Client: The site on the ribosome maturation factor RimM mixes aromatic and aliphatic side chains with exposed acids. How does a nanobody cover the oily parts while satisfying the charges beside them?

The target sequence: MNIEECFYLGYTSKLHGKQGELIAKLDVDNPEKYKKLESVLIRVHKQDNVLIPFFITNTQVLNNGTIKLKIDDVDSVDSAKELIGKELYLPLTQLPKLTGNKFYYHEVVGYKVVDEIKGELGIIKEVLDYPTQAIIEITHPSKKEILIPITDQVIKNVNREEQLIEVLAPEGLIDLYLD

The starting nanobody: QVQLVESGGGLVQAGGSLRLSCAASGRTSSIKSVGWFRQAPGKEREIVGAILFLNGETYYADSVRGRVTISRDYAQNTVYLQMNSLKPEDTAVYYCAAALTYYFRPSDEEDRYDYWGQGTQVTVSS

The two are predicted to dock like this:
Amino acid sequence: MNIEECFYLGYTSKLHGKQGELIAKLDVDNPEKYKKLESVLIRVHKQDNVLIPFFITNTQVLNNGTIKLKIDDVDSVDSAKELIGKELYLPLTQLPKLTGNKFYYHEVVGYKVVDEIKGELGIIKEVLDYPTQAIIEITHPSKKEILIPITDQVIKNVNREEQLIEVLAPEGLIDLYLD
Amino acid sequence: QVQLVESGGGLVQAGGSLRLSCAASGRTSSIKSVGWFRQAPGKEREIVGAILFLNGETYYADSVRGRVTISRDYAQNTVYLQMNSLKPEDTAVYYCAAALTYYFRPSDEEDRYDYWGQGTQVTVSS
Repeated sequence: MNIEECFYLGYTSKLHGKQGELIAKLDVDNPEKYKKLESVLIRVHKQDNVLIPFFITNTQVLNNGTIKLKIDDVDSVDSAKELIGKELYLPLTQLPKLTGNKFYYHEVVGYKVVDEIKGELGIIKEVLDYPTQAIIEITHPSKKEILIPITDQVIKNVNREEQLIEVLAPEGLIDLYLD
Repeated sequence: QVQLVESGGGLVQAGGSLRLSCAASGRTSSIKSVGWFRQAPGKEREIVGAILFLNGETYYADSVRGRVTISRDYAQNTVYLQMNSLKPEDTAVYYCAAALTYYFRPSDEEDRYDYWGQGTQVTVSS
């Protein structure tokens, strides 16, 4: 799997015990989400953007954002030593899910946008992140682009099952882009 | 496969403002974050701040907190560093750097950044 498709989980810091266990330092918001981790991607060679999958047979979340890992087929001190100081990754699909009207910007690319007054606006092409305000760039069926601010007043609903965002755009804004 | 070019550097008086630009080209859709770094003469390169592309969060080093702002222009694939209340101590070569993986926290570790610009000189006169 390519590093572009992943998020950084942490790195292996040292050996634990005599049976090939490793201690990893996690660099994530909530380490407890990974207490039943079944696999991890390891950057075996630092010059590579290709990550190698490893299966995990046991995990134990410890204090201070650390985790003890038993990697399948890594059963000795010598074999575990080869995996010390390696970066750990997971696929972006395993990022913690956001709920309600919060979302990751990549999550909503390709979603349909429907305005409560103007109806269907089109498909999200990308999210534009300005310092004071993020903006949804929408490709309208007419091929014109509509820019809608991401605010609590504008974003009314995120329907992940239908891949749809409901908005109430500021008065006159949509007409500005379509005219 | 990603190229970064900084611009907007120059000479400015103390207390002034300057906006640096980091123009990205190539496979820009793979970029997950951009960090701004600087290197003063005789010093190690240090982080100034970073922006995470997935949720728009920004992070700033304590030495510049409150005086700098990082922003993006998606249409031009450009990341900006707005610097205000400049001091002679801000004199340095400024670099932008791009990471292809997502990190939950900003990193001052240079080896987490996959692509680097050439740098732009900022000189703050007293």

Consultant: We can take that swap by swap, comparing each trial with the baseline, the best design so far. All structures and binding effects here are computed estimates, untested by experiment. Numbering runs sequentially along each chain, without an antibody scheme.

Client: The first trial puts tyrosine in place of both Leu52 in the binder's CDR2 and Arg112 in CDR3. Leu52 has no steady contact, while Arg112 lies against the target's Tyr8 and forms a salt bridge with Asp27. Should these go into affinity maturation?

Consultant: No, they are predicted to undermine binding. The variant has no reliable pose, so its contacts are unknown. Losing the charge pair may matter, but either swap could be responsible.

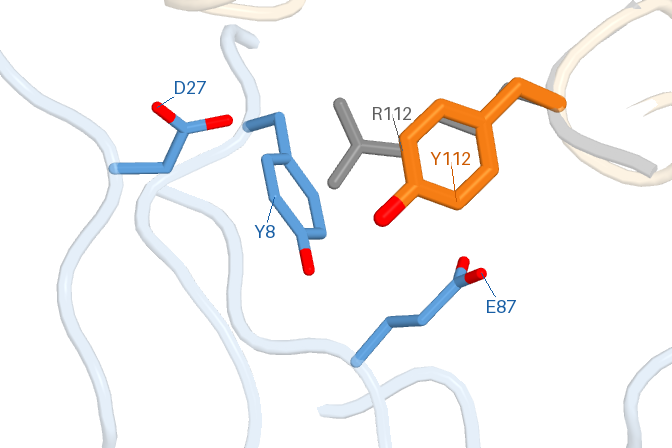
Tyrosine in place of Arg112, overlaid on the earlier pose near target Tyr8, Asp27 and Glu87, with the old side chain gray, the new one orange and the target blue. In every panel, a dashed line is a polar contact in that particular model; the discussion ignores those that don't recur across predictions.

Client: What about leucine in place of Arg112, with isoleucine in place of Leu54? That CDR2 leucine touches the target's His106 and shares a backbone hydrogen bond with Tyr105. What's the effect?

Consultant: Negative, by prediction, and again the pose is uncertain. Leucine cannot pair with Asp27, and isoleucine branches closer to the backbone, but their effects can't be separated.

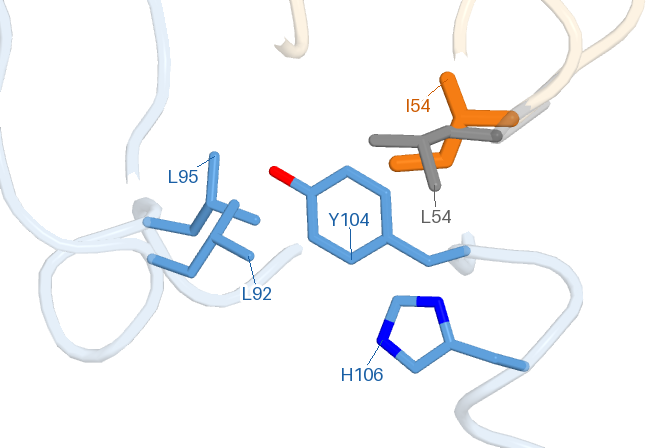
Isoleucine in place of Leu54, with target Leu92, Leu95, Tyr104 and His106.

Client: Take glutamine in place of Arg112, plus phenylalanine in place of Ile51, a CDR2 residue that just grazes the target's Asp129. Would that beat the baseline?

Consultant: Probably not; they are predicted to be about even, so the baseline stays. Gln112 only brushes Asp27, and Phe51 has no steady partner. The binder's Leu54 loses His106 and its Tyr74 loses Glu126, while its Arg72 gains a salt bridge with Asp129. That gain may offset the losses, or a slim polar residue may simply be tolerable at 112.

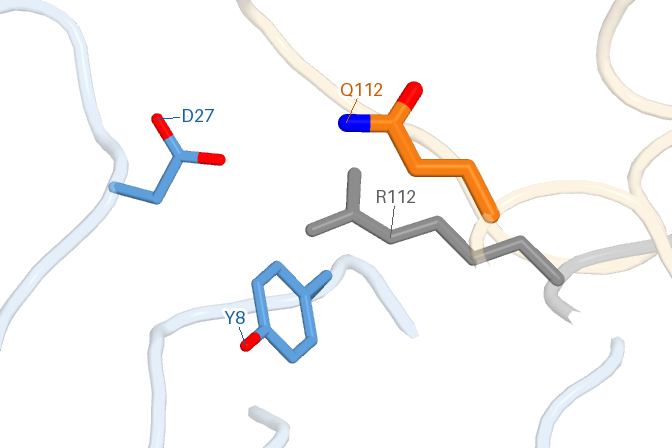
Glutamine in place of Arg112, with target Tyr8 and Asp27.

Client: In CDR3, Tyr103 rests against the target's Tyr8. Could threonine in place of Tyr103 cost the binder some grip?

Consultant: Yes, the predicted grip loosens, and no dependable pose emerges. Threonine is probably too small to replace the ring's broad contact.

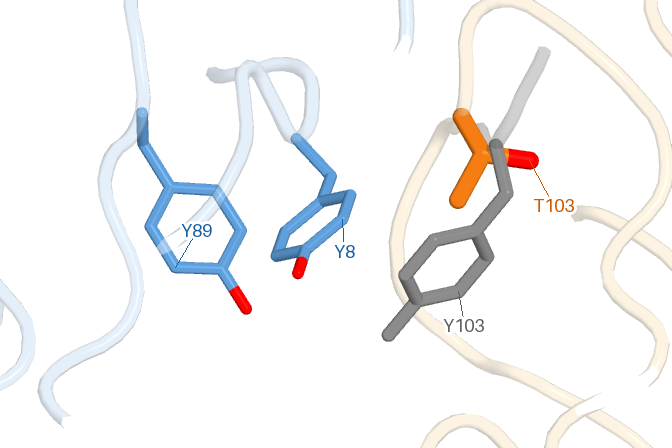
Threonine in place of Tyr103, with target Tyr8 and Tyr89.

Client: Thr101, in the same loop, sits against the target's Ile3 and Tyr89. How does glutamate in place of Thr101 affect the thermodynamic favourability of binding?

Consultant: The computed favourability drops sharply, and the binder's placement becomes uncertain. A carboxylate there would probably give up water with little compensation from those largely nonpolar neighbours.

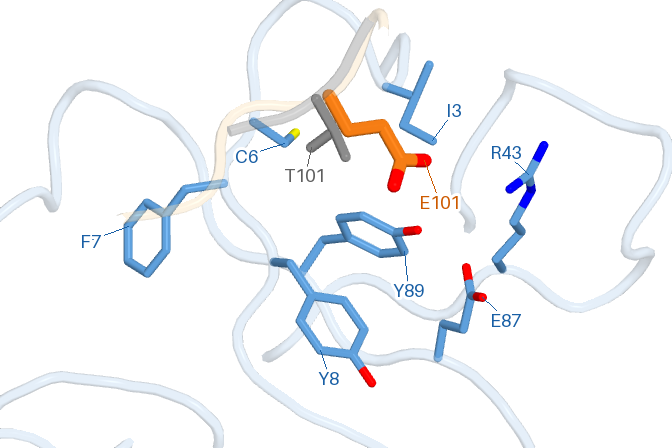
Glutamate in place of Thr101, overlaid on the earlier pose near target Ile3, Tyr8, Glu87 and Tyr89.

Client: Now consider isoleucine in place of Thr101, valine in place of Asn55 and tyrosine in place of Pro106. Asn55, in CDR2, has a backbone hydrogen bond with the target's Tyr105, and Pro106, in CDR3, has no steady contact. Should these go forward?

Consultant: Yes, together they are predicted to boost binding, and all three join the baseline. Ile101 keeps Ile3 and Tyr89, Val55 meets the target's Tyr104, and Tyr106 finds no regular partner. The binder's Arg105 gains packing against Asp27, though its Ser30 loses a hydrogen bond to Glu4. Better nonpolar matching at 55 and 101 is plausible, but no single swap can take the credit.

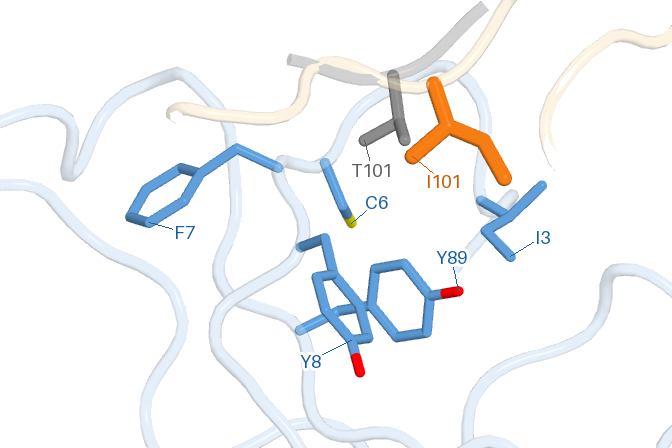
Isoleucine in place of Thr101, with target Ile3, Phe7, Tyr8 and Tyr89.

Client: The binder's Tyr102 in CDR3 now contacts the target's Phe7, Leu92 and Leu95, with a backbone hydrogen bond to Tyr8. What does isoleucine in place of Tyr102 do?

Consultant: The predicted effect is negative. Ile102 keeps Phe7, Leu92 and the backbone bond but misses Leu95. Elsewhere, the binder's Leu100 leaves Glu4 and its Leu54 picks up Tyr104. The ring's reach seems to matter as well as its oiliness.

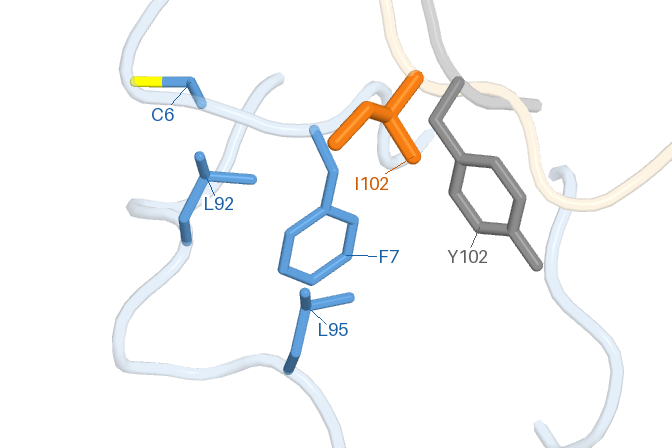
Isoleucine in place of Tyr102, with target Cys6, Phe7, Leu92 and Leu95.

Client: Suppose we put glutamine in place of Ser30 in CDR1, and phenylalanine in place of Val55. The serine now hardly reaches the target's Glu4, and the valine touches its Tyr104. Would this outdo the baseline?

Consultant: Probably not; it is predicted to fall short. Gln30 hydrogen-bonds to Glu4 and Phe55 keeps Tyr104, but the binder's Arg27 loses its salt bridge to Glu4, and Leu100 also leaves that acid. One of the larger side chains may disturb the fit.

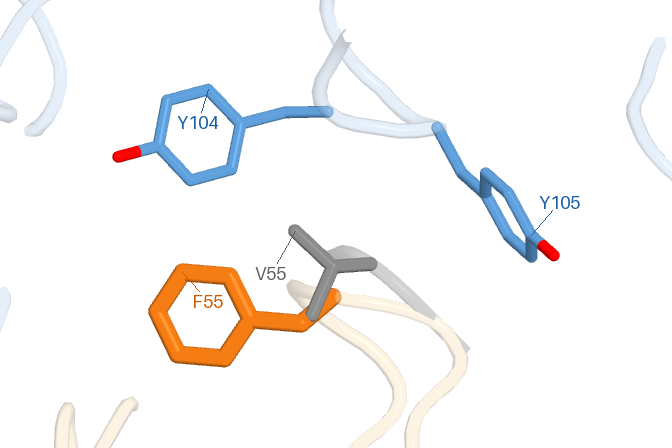
Phenylalanine in place of Val55, with target Tyr104 and Tyr105.

Client: The binder's Phe104, in CDR3, lies against the target's Phe7, Val28, Asp29 and Leu95. Could isoleucine in place of Phe104 weaken the grip?

Consultant: No, the modelled grip tightens, and Ile104 enters the baseline. It keeps Phe7, Val28 and Leu95 and trades Asp29 for Pro96, making its partners all nonpolar. That closer match probably explains the gain, which comes even though the binder's Tyr74 loses Glu126 and its Leu100 loses Glu4.

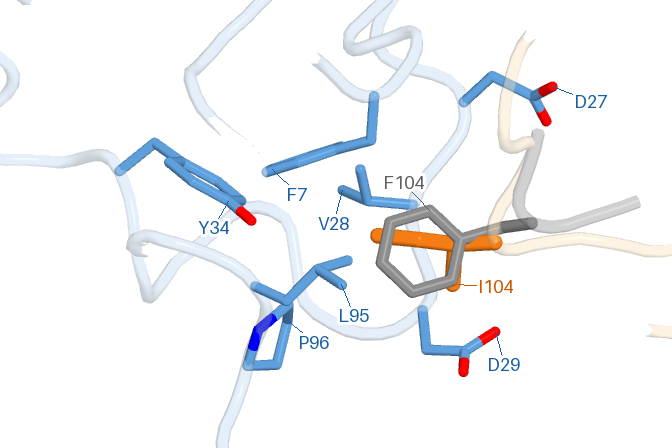
Isoleucine in place of Phe104, with target Phe7, Val28, Asp29, Leu95 and Pro96.

Client: With Ile104 on that nonpolar patch, what happens to the favourability of binding with glutamate in place of Ile104?

Consultant: It is predicted to go down. Glu104 abandons the patch and hydrogen-bonds to the backbone of the target's Asp29, bringing two negative charges close. The binder's Leu100 regains Glu4, but lost packing and repulsion likely outweigh that.

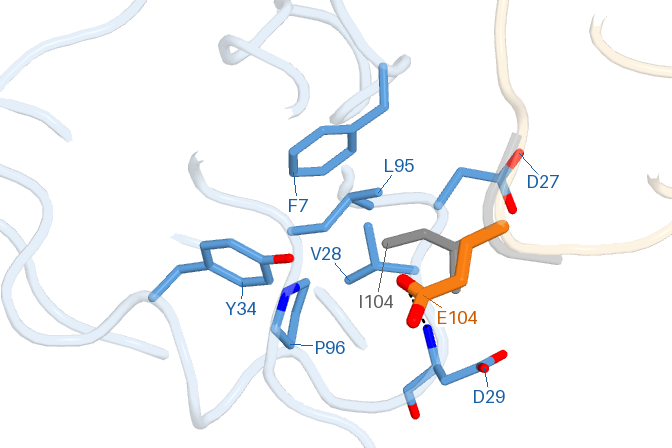
Glutamate in place of Ile104, with target Phe7, Val28, Asp29 and Leu95.

Client: The binder's Arg112 still pairs with the target's Asp27. Should tyrosine in place of Arg112, on its own, go into maturation?

Consultant: No, it is expected to weaken binding. Tyr112 offers Asp27 a hydrogen bond instead of a salt bridge, and the binder's Arg72 gains a bridge to Asp129. Since the glutamine variant held level, lost charge may be only part of the reason; a bulky ring may also fit poorly.

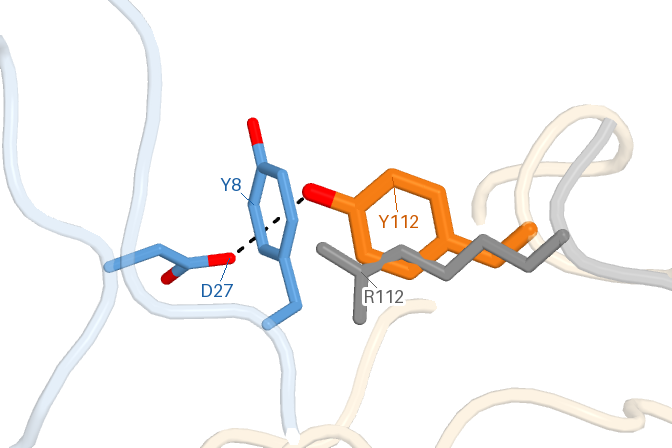
Tyrosine in place of Arg112, with target Tyr8 and Asp27.

Client: And lysine in place of Ile104, which touches the target's Phe7, Val28, Leu95 and Pro96? One word?

Consultant: Negative, and strongly so in the prediction, with no trustworthy pose. Both charges fare badly here despite the nearby acids, which suggests this position needs to cover nonpolar surface.

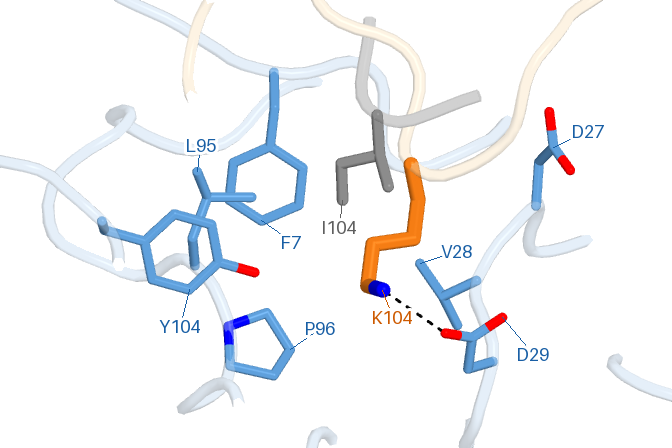
Lysine in place of Ile104, with target Phe7, Asp27, Asp29 and Leu95.

Client: Neither Val34 in CDR1 nor Glu109 in CDR3 steadily touches the target. Would methionine in place of Val34, with alanine in place of Glu109, beat the baseline?

Consultant: Most likely yes, according to the prediction, and both are carried forward. Neither new residue makes steady contact. The binder's Arg72 gains a salt bridge with Asp129, while its Tyr102 loses Leu92. The contacts don't really explain the result; altered loop support or less negative charge facing an acidic site are only guesses.

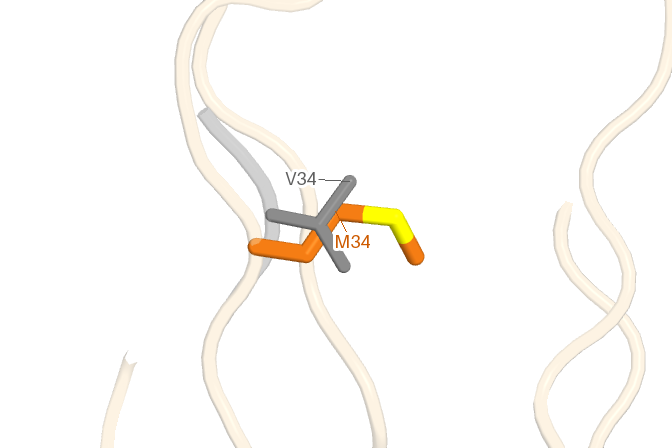
Methionine in place of Val34, with no target residue close enough to be drawn.

Client: In this baseline, Ser30 touches and hydrogen-bonds to the target's Glu4, and Tyr102 contacts its Phe7, Leu95 and the Tyr8 backbone. Could tyrosine in place of Ser30, with valine in place of Tyr102, cost some grip?

Consultant: Yes, the predicted grip loosens greatly. Tyr30 touches Glu4 without the hydrogen bond, and the binder's Arg27 and Lys32 lose their bonds to that residue. Val102 holds Phe7, Leu92 and the backbone bond but, like isoleucine, misses Leu95. The binder's Glu57 also loses a salt bridge to the target's Lys102. Both swaps may contribute.

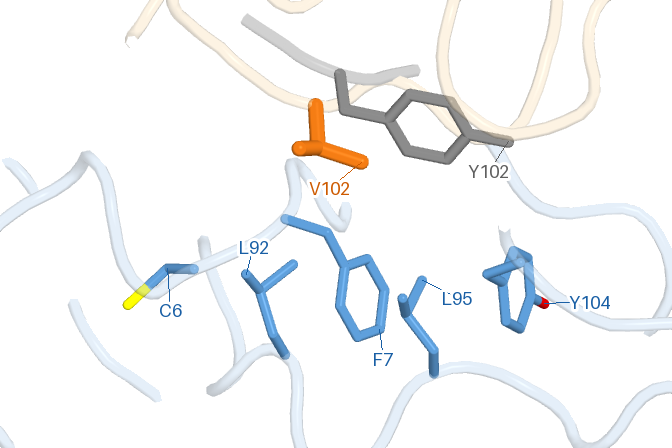
Valine in place of Tyr102, with target Phe7, Leu92, Leu95 and Tyr104.

Client: Consider serine in place of Arg27, glycine in place of Ala99 and glutamate in place of Asp111. The CDR1 arginine bridges to the target's Glu4, while the other two, in CDR3, lack steady contacts. How is favourability affected?

Consultant: It is predicted to be about unchanged, so the baseline stands. None of the new residues holds a contact. The binder's Lys32 switches from Glu4's backbone to a salt bridge with its side chain, perhaps standing in for the arginine. Its Leu54 gains Leu95 and Tyr104, while its Arg72 loses the bridge to Asp129 and its Asp73 loses Pro131.

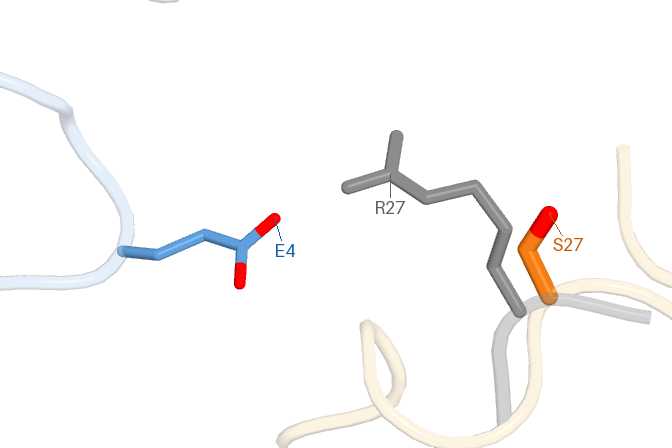
Serine in place of Arg27, with target Glu4.

Client: Which design is best overall?

Consultant: The one carrying Met34, Val55, Ile101, Ile104, Tyr106 and Ala109. It is predicted to bind far better than the start, with a confidently modelled interface.

Its sequence: QVQLVESGGGLVQAGGSLRLSCAASGRTSSIKSMGWFRQAPGKEREIVGAILFLVGETYYADSVRGRVTISRDYAQNTVYLQMNSLKPEDTAVYYCAAALIYYIRYSDAEDRYDYWGQGTQVTVSS

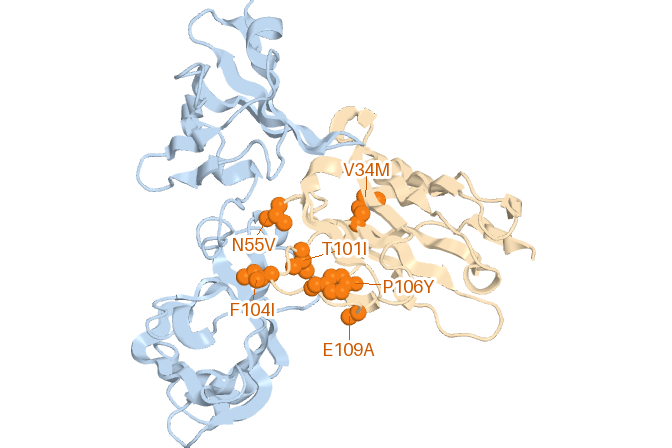
The final complex, with the target pale blue, the binder pale orange and the side chains that differ from the start as orange spheres.

Client: So what does this target want from a binder?

Consultant: The predictions favor a largely nonpolar CDR3 core: isoleucine at 101 against the target's Ile3 and Tyr89, tyrosine at 102 spanning Phe7 and Leu95, tyrosine at 103 on Tyr8, and isoleucine at 104 against Phe7, Leu95 and Pro96.

Around that core, they favor complementary charges. The binder's Arg112, Arg105 and Arg72 meet Asp27, Asp29 and Asp129 respectively, its Glu57 meets Lys102, and a CDR1 cation beside the small Ser30 meets Glu4. The binder's Val55 covers the target's Tyr104, its Leu54 bonds to the Tyr105 backbone, and framework residues rest on Pro131.

They disfavor glutamate at binder position 101, either charge at 104, smaller replacements for the rings at 102 and 103, and tyrosine at 112. Larger residues at 30 also look risky, though they appear only alongside other swaps.